Interviewer: What is the target?

Designer: A cytochrome c from an Anaerolineales bacterium, possibly a single domain of a larger protein. The binder is an antibody Fv.

Interviewer: Here are the sequences.

Target: MEALVIVDEVVTFDAWAAEQQALAAIQTPEGLGKQLATANGCTGCHSITSSPLPSAPTWFGLFGSQVELADGSVVTADEAFIKESILDPKAKEVKGYSPTIMPPYELSDEEIANITAFIASLK

Starting design: VH: QVQLQQSGAELVRPGTSVKISCKASGYSFAKSFMGWVKQRPGHGLEWIGDILPGYGVINYNEKFKGKATLTADTSSSTAYMQLSSLTSEDSAVYFCATRVKFGAYWGQGTTLTVSS VL: DIQMTQSSSSFSVSLGDRTTITCKASEDILGFLAWFQQKPGNAPRLLISGAVLLATGVPSRFSGSGSGKDYTLSITSLQTEDVATYYCQQQAQPPRTFGGGTKLEIK

Folding the sequences together gives this model.
């Protein structure tokens, strides 16, 4: 009986500790951004690797890169560009991709900053 | 409360087509991918494809292109999978599934039996 | 396509023991991994999302870990209701492939 109680207490503590470590990992901007991307289904359209998908631009290497728009202009994929793309996907149409595929999202400035930090980490 | 209710079991002949439905409630159907999964007895789970109902994005596992056709009707919050040119290899349980926030939700499964 | 490999198709463990189930991706999936439990006749049940996040209502004896290509589901103090088949699924990109499954049995 004591051995079973001790094992149960160790098991419960280990699981609790693992959950606390997972929660701590989420607390970084990049970690929170990954969780937001998961919750909003972003990877259903956006690749996070160098292997592209036809539905949307890959996030791999996106941040800081030069993006050609449908009107022929070129912009830098900076934080302002990412924010605009999330809140109003039709504002700047990326060449070769339809903005009507991407839903507009209602995310706070903090949430957008976190997603942007995650996107920026994909190098 | 997220719920996915699938259409009932089907017994069909080879060479025909079948359309399985998945009616969704309790979340934003149009903005969440609805996935479809095949499970044959003694086999694991096979991902067939998914659809973003309000926005027309459809992804197929290459193995199921030409076999499965995914559609959705946002006005009724219902996703559909049509399986064509049925053979005994298509006999399986088929699930619809979606991710909402950090949860995953599955329909109850639709058993398809293709009997020669 | 990203291939998901569960190296053990089945194995037996004793009640009360710790066990681990492994899953390997053919490329980095950056923690976009879910673990599911399935009992015969039922739909799969989510255990872990995002490689490490315990789903609501799942006992705390379940935990997930890993990064890159290598992921682990851990079950401590194994109980009889844990007899099931366990699947990993990568959620980094379509096709959202499953591992082959690992059937867990009691000795």
């Amino acid at each position: 009986m004591e051995a079973l109680v001790i094992v149960d207490e160790v098991v419960t503590f280990d699981a609790w500790a693992a959950e606390q470590q997972a929660l701590a990992a989420i607390q970084t901007p990049e970690g929170l951004g990954k969780q937001l991307a998961t919750a909003n289904g972003c990877t259903g359209c956006h690749s996070i690797t160098s292997s592209p998908l036809p539905s949307a631009p890959t996030w791999f290497g996106l941040f800081g890169s030069q993006v050609e728009l449908a009107d022929g202009s070129v912009v830098t994929a900076d934080e302002a560009f990412i924010k605009e793309s999330i809140l109003d996907p039709k504002a700047k149409e990326v060449k070769g991709y339809s903005p009507t595929i991407m839903p507009p999202y209602e995310l706070s400035d903090e949430e957008i900053a976190n997603i942007t930090a995650f996107i920026a980490s994909l190098k | 409360q997220v719920q996915l209710q699938q259409s009932g079991a089907e017994l069909v002949r080879p060479g025909t087509s079948v359309k399985i439905s998945c009616k969704a409630s309790g979340y934003s159907f149009a903005k969440s991918f609805m996935g479809w999964v095949k499970q044959r007895p003694g086999h694991g789970l096979e991902w067939i494809g998914d659809i973003l109902p309000g926005y027309g994005v459809i992804n197929y596992n290459e193995k199921f292109k030409g076999k499965a056709t995914l559609t959705a009707d946002t006005s009724s919050s219902t996703a559909y999978m049509q399986l064509s040119s049925l053979t005994s290899e298509d006999s399986a349980v088929y699930f619809c599934a979606t991710r909402v926030k950090f949860g995953a939700y599955w329909g109850q499964g639709t058993t398809l039996t293709v009997s020669s | 396509d990203i291939q998901m490999t569960q190296s053990s198709s089945s194995f037996s463990v004793s009640l009360g023991d710790r066990t681990t189930i492994t899953c390997k991706a053919s490329e980095d999936i950056l923690g976009f991994l879910a673990w599911f439990q399935q009992k015969p006749g039922n739909a799969p049940r989510l255990l872990i999302s995002g490689a490490v996040l315990l789903a609501t209502g799942v006992p705390s004896r379940f935990s997930g870990s890993g990064s890159g290509k290598d992921y682990t589901l851990s079950i401590t103090s194994l109980q009889t209701e844990d007899v099931a088949t366990y699947y990993c699924q990568q959620q980094a990109q379509p096709p959202r492939t499953f591992g082959g499954g690992t059937k867990l049995e009691i000795k």

Where is the site?

Designer: It spans the target's helical residues around Lys34 to Ala39 and Thr43 to Cys45, along with Ile48, Leu53 and the stretch from Ile101 to Pro104. Numbering runs sequentially along each chain, with no antibody scheme, and binder residues are marked VH or VL. The structures are predicted, and every binding outcome is computed from them rather than measured.

Interviewer: In the starting design, our current lead, VH Leu52 rests on the target's Pro103, and VL Gln93 hydrogen-bonds to Thr49. How would VH Leu52→His with VL Gln93→Lys change the interaction?

Designer: It is predicted to weaken it greatly, leaving no reliable bound arrangement. Histidine may be too polar for the proline ring, or lysine may forfeit the hydrogen bond, but the pair can't be separated.

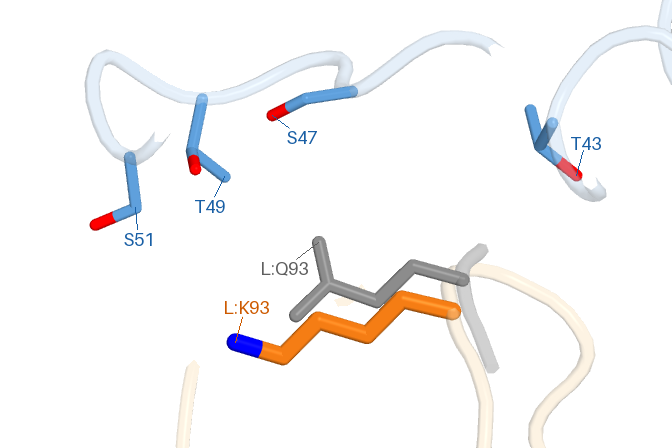
VL Gln93→Lys near the target's Thr43, Ser47, Thr49 and Ser51, with the old side chain gray, the new one orange and target residues blue. Only one of the repeated predictions is pictured each time, with dashes for its possible hydrogen bonds; some don't hold up in repeat predictions, and the text doesn't count them.

Interviewer: VL Phe32, in CDR-L1, sits among the target's Lys34, Thr38, Thr43, Ile48 and Phe118. Should I worry about VL Phe32→His?

Designer: Yes, binding is predicted to worsen sharply, and the Fv no longer docks convincingly. That largely nonpolar pocket probably suits a phenyl ring better than a smaller, polar imidazole.

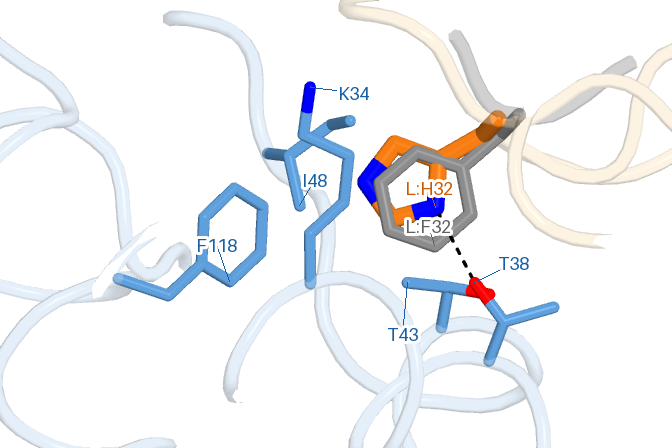
VL Phe32→His among the target's Lys34, Thr38, Thr43, Ile48 and Phe118.

Interviewer: VH Lys31 touches the target's Pro103 and hydrogen-bonds to the Pro104 backbone. Does VH Lys31→Phe, with VL Phe32→Asn in that same pocket, make a weaker binder?

Designer: Yes, far weaker in the prediction, with no trustworthy placement. Asparagine fits the idea that the pocket dislikes small polar groups, though losing the lysine's amine could also matter.

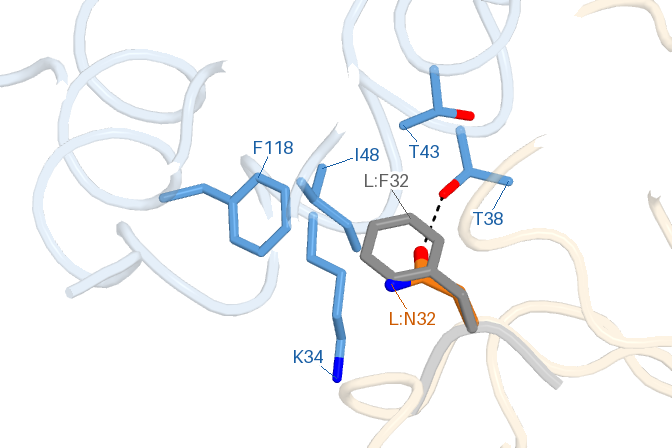
VL Phe32→Asn with the target's Lys34, Thr38, Thr43, Ile48 and Phe118.

Interviewer: VL Gln91, in CDR-L3, hydrogen-bonds through its backbone to the target's Thr43. Does VL Gln91→Glu reduce binding?

Designer: No, it increases predicted binding, and this variant becomes the current lead. The backbone bond stays, while VL Ala92 loses contact with Ile48. Glutamate adds a negative charge in nearly the same shape, but the contacts don't explain the gain.

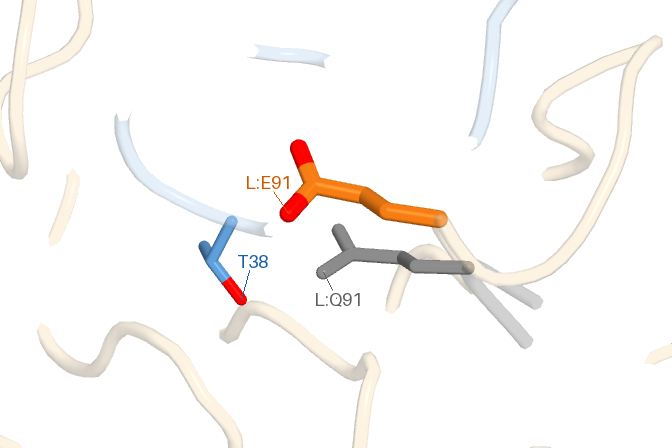
VL Gln91→Glu near the target's Thr38.

Interviewer: VH Phe33 lies against the target's Gly44 and Cys45, and VH Phe102, in CDR-H3, against Gln35 and Ala39. What do VH Phe33→Trp and VH Phe102→Leu do to affinity?

Designer: They raise predicted affinity, so both join VL Glu91 in the current lead. Tryptophan keeps the old contacts, reaches Gly41 and hydrogen-bonds to its backbone. Leucine keeps its neighbors and adds Thr38. An indole offers a donor that phenylalanine lacks, and leucine may fit the helix more snugly, but either could be responsible.

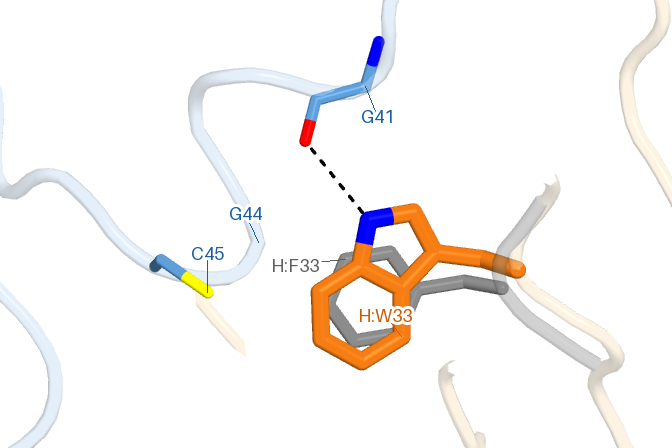
VH Phe33→Trp beside the target's Gly41, Gly44 and Cys45.

Interviewer: VH Tyr55, in CDR-H2, covers the target's Ile101, Met102 and Pro103, while VL Pro94 meets Gly44 and Leu53. How would VH Tyr55→Arg with VL Pro94→Trp change things?

Designer: They would weaken predicted binding severely, with no dependable complex emerging. Arginine brings charge to a greasy stretch, and tryptophan replaces a compact, rigid residue with a bulky one. Either might be enough.

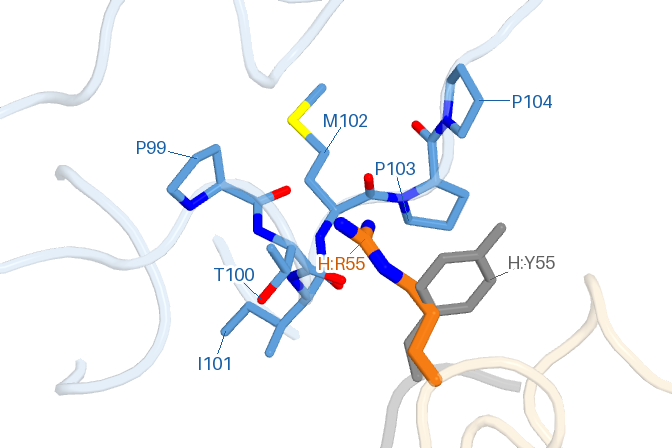
VH Tyr55→Arg, laid onto the earlier design's pose, beside the target's Pro99 through Pro104.

Interviewer: VH Asn59 hydrogen-bonds to the target's Gly44 backbone, and VH Leu102 contacts Gln35, Thr38 and Ala39. Might VH Asn59→Val with VH Leu102→Phe wreck binding?

Designer: Yes, it is predicted to worsen greatly. The Fv shifts, with valine only grazing Gly44 and Cys45, and phenylalanine just brushing Gln35. VH Lys31 loses its hold on Pro103 and Pro104, and VH Trp33 its bond to Gly41. The starting design accommodates phenylalanine here, so I suspect valine's inability to hydrogen-bond, though that isn't isolated.

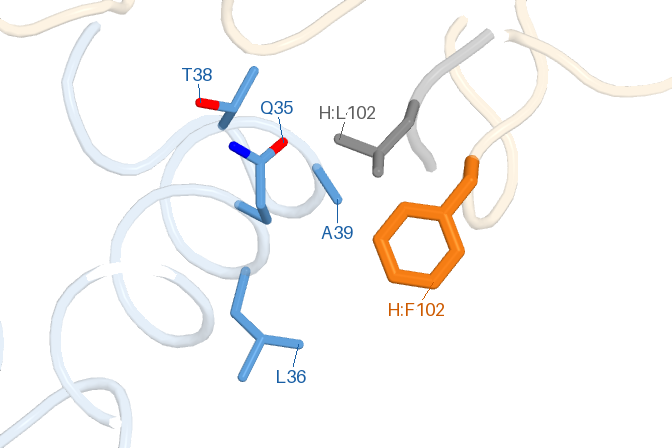
VH Leu102→Phe near the target's Gln35, Leu36, Thr38 and Ala39.

Interviewer: VH Arg99 only skims the target's Thr38. Does VH Arg99→Leu make a weaker binder?

Designer: Yes, weaker by prediction. Leucine settles against Thr38, but VL Phe32 loses a contact it has in the current lead, with Ala37. Arginine may support the surrounding loops or the local charge balance, so a closer contact needn't be a gain.

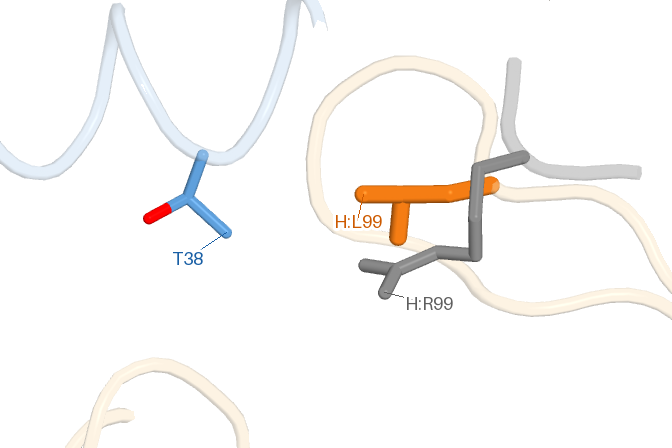
VH Arg99→Leu next to the target's Thr38.

Interviewer: VL Val52, in CDR-L2, now touches the target's Ile26. Does VL Val52→Leu reduce binding?

Designer: No, predicted binding holds about level, and the current lead keeps valine. Leucine meets the same Ile26, so either aliphatic side chain seems adequate.

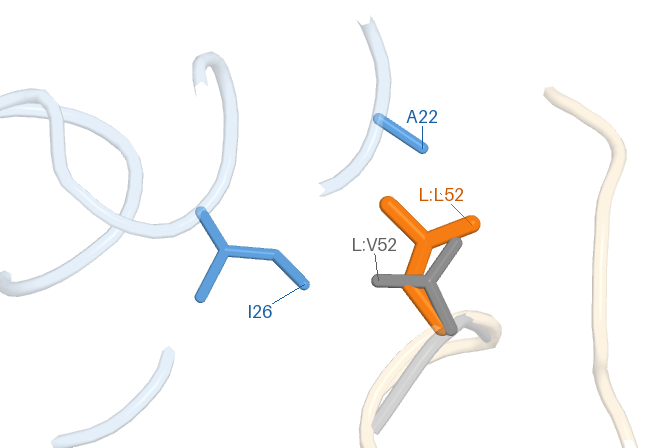
VL Val52→Leu near the target's Ala22 and Ile26.

Interviewer: VL Leu53 contacts the target's Ile26 and Gln35, and VL Pro94 still meets Gly44 and the target's own Leu53. What do VL Leu53→Val and VL Pro94→Arg do to affinity?

Designer: They lower it drastically in the prediction, and the bound position becomes uncertain. Valine may fall short of its neighbors. Both variants replacing the proline fare badly, which suggests it shapes CDR-L3, but each carries another substitution.

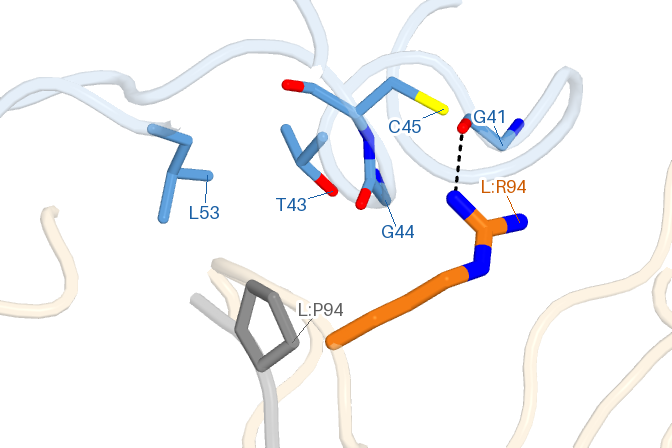
VL Pro94→Arg with the target's Gly41, Thr43, Gly44, Cys45 and Leu53.

Interviewer: Take VH Tyr55, over the target's Ile101 to Pro103, and VL Leu53, against Ile26 and Gln35. How would VH Tyr55→Ile with VL Leu53→Tyr change the interaction?

Designer: It is expected to weaken. The new tyrosine keeps leucine's contacts and adds a hydrogen bond to the target's Gly31 backbone. Isoleucine, however, reaches only Ile101, while VH Lys31 slips off Pro103 and VH Val57 off Cys45. Losing the broad ring plausibly outweighs the new bond.

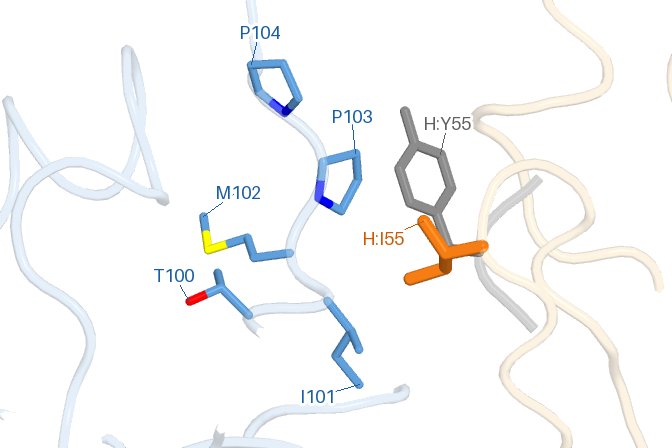
VH Tyr55→Ile beside the target's Thr100 through Pro104.

Interviewer: VL Phe32 currently touches the target's Lys34, Ala37, Thr43, Ile48 and Phe118. Should I worry about VL Phe32→Tyr, paired with VH Tyr55→Ser over Ile101 to Pro103?

Designer: Yes, predicted binding falls steeply. The new tyrosine stays in the pocket, trading Ala37 for Thr38 and hydrogen-bonding to the Lys34 backbone. Serine retains only Ile101, VH Lys31 and VH Leu52 both leave Pro103, and the bond to Pro104 disappears. That points toward the serine, without clearing the tyrosine.

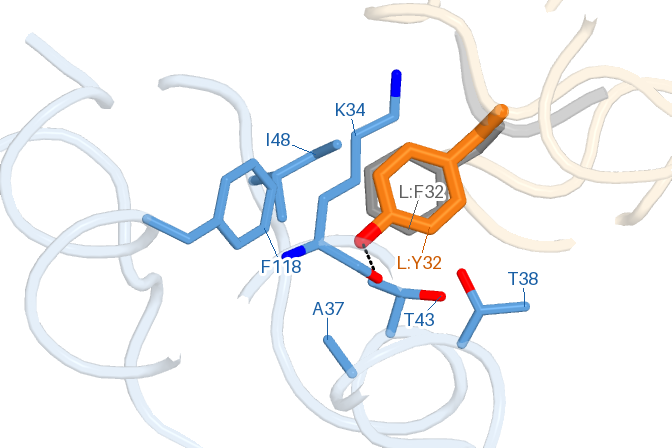
VL Phe32→Tyr among the target's Lys34, Ala37, Thr38, Thr43, Ile48 and Phe118.

Interviewer: With VL Phe32 in that pocket and VH Leu102 against the target's Gln35, Thr38 and Ala39, does VL Phe32→Val plus VH Leu102→Glu make a weaker binder?

Designer: Yes, it is modelled as weaker. Glutamate finds no lasting contact, and valine touches just Lys34 and Thr38, missing Ile48 and Phe118. Probably the charge suits that helix face poorly and valine is too short, though their shares are unknown.

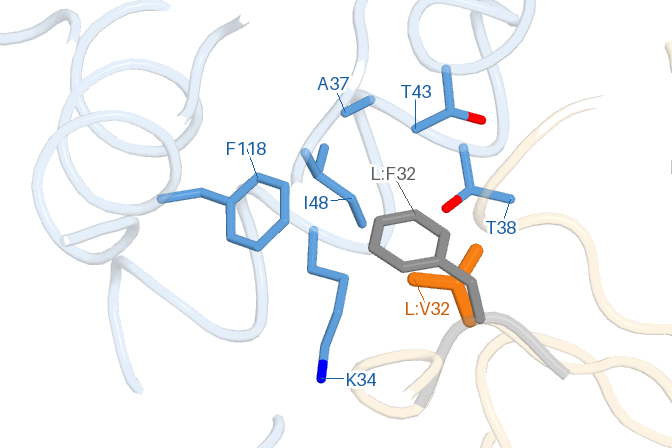
VL Phe32→Val with the target's Lys34, Ala37, Thr38, Thr43, Ile48 and Phe118.

Interviewer: VH Trp33 bonds to the target's Gly41 and covers Gly44 and Cys45, while VH Leu102 spans Gln35, Thr38 and Ala39. Does VH Trp33→Phe with VH Leu102→Tyr reduce binding?

Designer: Yes, it reduces predicted binding. Phenylalanine keeps Gly44 and Cys45 but loses Gly41, and tyrosine keeps Gln35 and Ala39 but misses Thr38. This roughly reverses the earlier gain, supporting tryptophan and leucine as a pair.

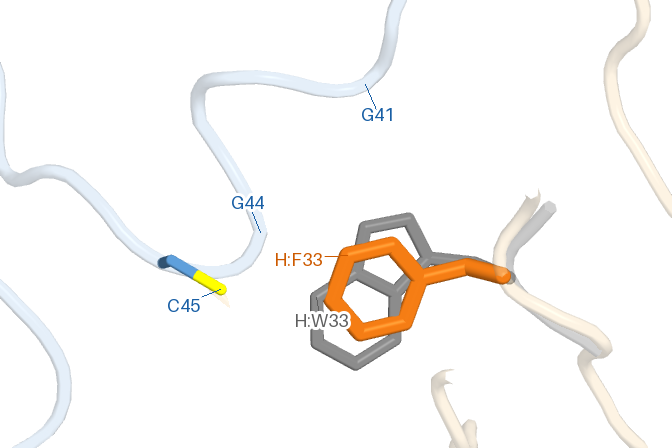
VH Trp33→Phe beside the target's Gly41, Gly44 and Cys45.

Interviewer: Which design is best overall?

Designer: The current lead, carrying VL Gln91→Glu, VH Phe33→Trp and VH Phe102→Leu. It is predicted to bind far better than the start, with moderate confidence in its interface.

Final design: VH: QVQLQQSGAELVRPGTSVKISCKASGYSFAKSWMGWVKQRPGHGLEWIGDILPGYGVINYNEKFKGKATLTADTSSSTAYMQLSSLTSEDSAVYFCATRVKLGAYWGQGTTLTVSS VL: DIQMTQSSSSFSVSLGDRTTITCKASEDILGFLAWFQQKPGNAPRLLISGAVLLATGVPSRFSGSGSGKDYTLSITSLQTEDVATYYCQQEAQPPRTFGGGTKLEIK

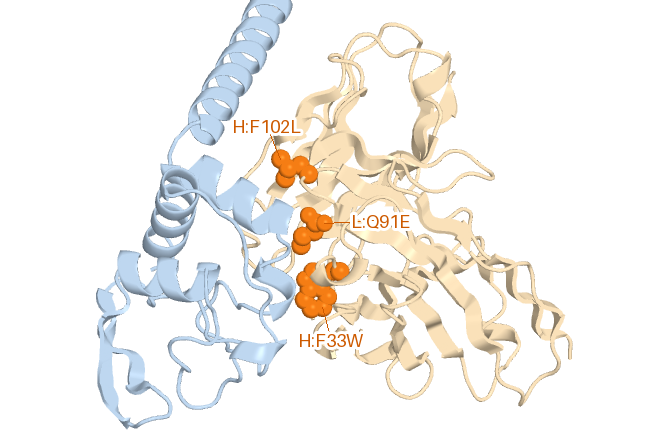
The whole final complex, with the target pale blue, the binder pale orange and side chains that differ from the start as orange spheres.

Interviewer: So what does this target want from a binder?

Designer: The predictions favor nonpolar coverage edged with hydrogen bonds to the target's backbone. That means phenylalanine at VL 32 for the Ile48 and Phe118 pocket, and tyrosine at VH 55 across Ile101 to Pro103, supported by VH Leu52 and VH Lys31. Around Gly41 to Cys45 they favor VH Trp33 and VH Asn59, with VH Leu102 on the neighboring helix. They also prefer VL Glu91 and VH Arg99, for unclear reasons, while VL 52 accepts valine or leucine.

They disfavor small or polar replacements for VL Phe32 and VH Tyr55, charge or aromatic bulk at VH 102, and replacing VL Pro94, although most of that evidence comes from paired substitutions. A new contact is not expected to help if established ones are lost along with it.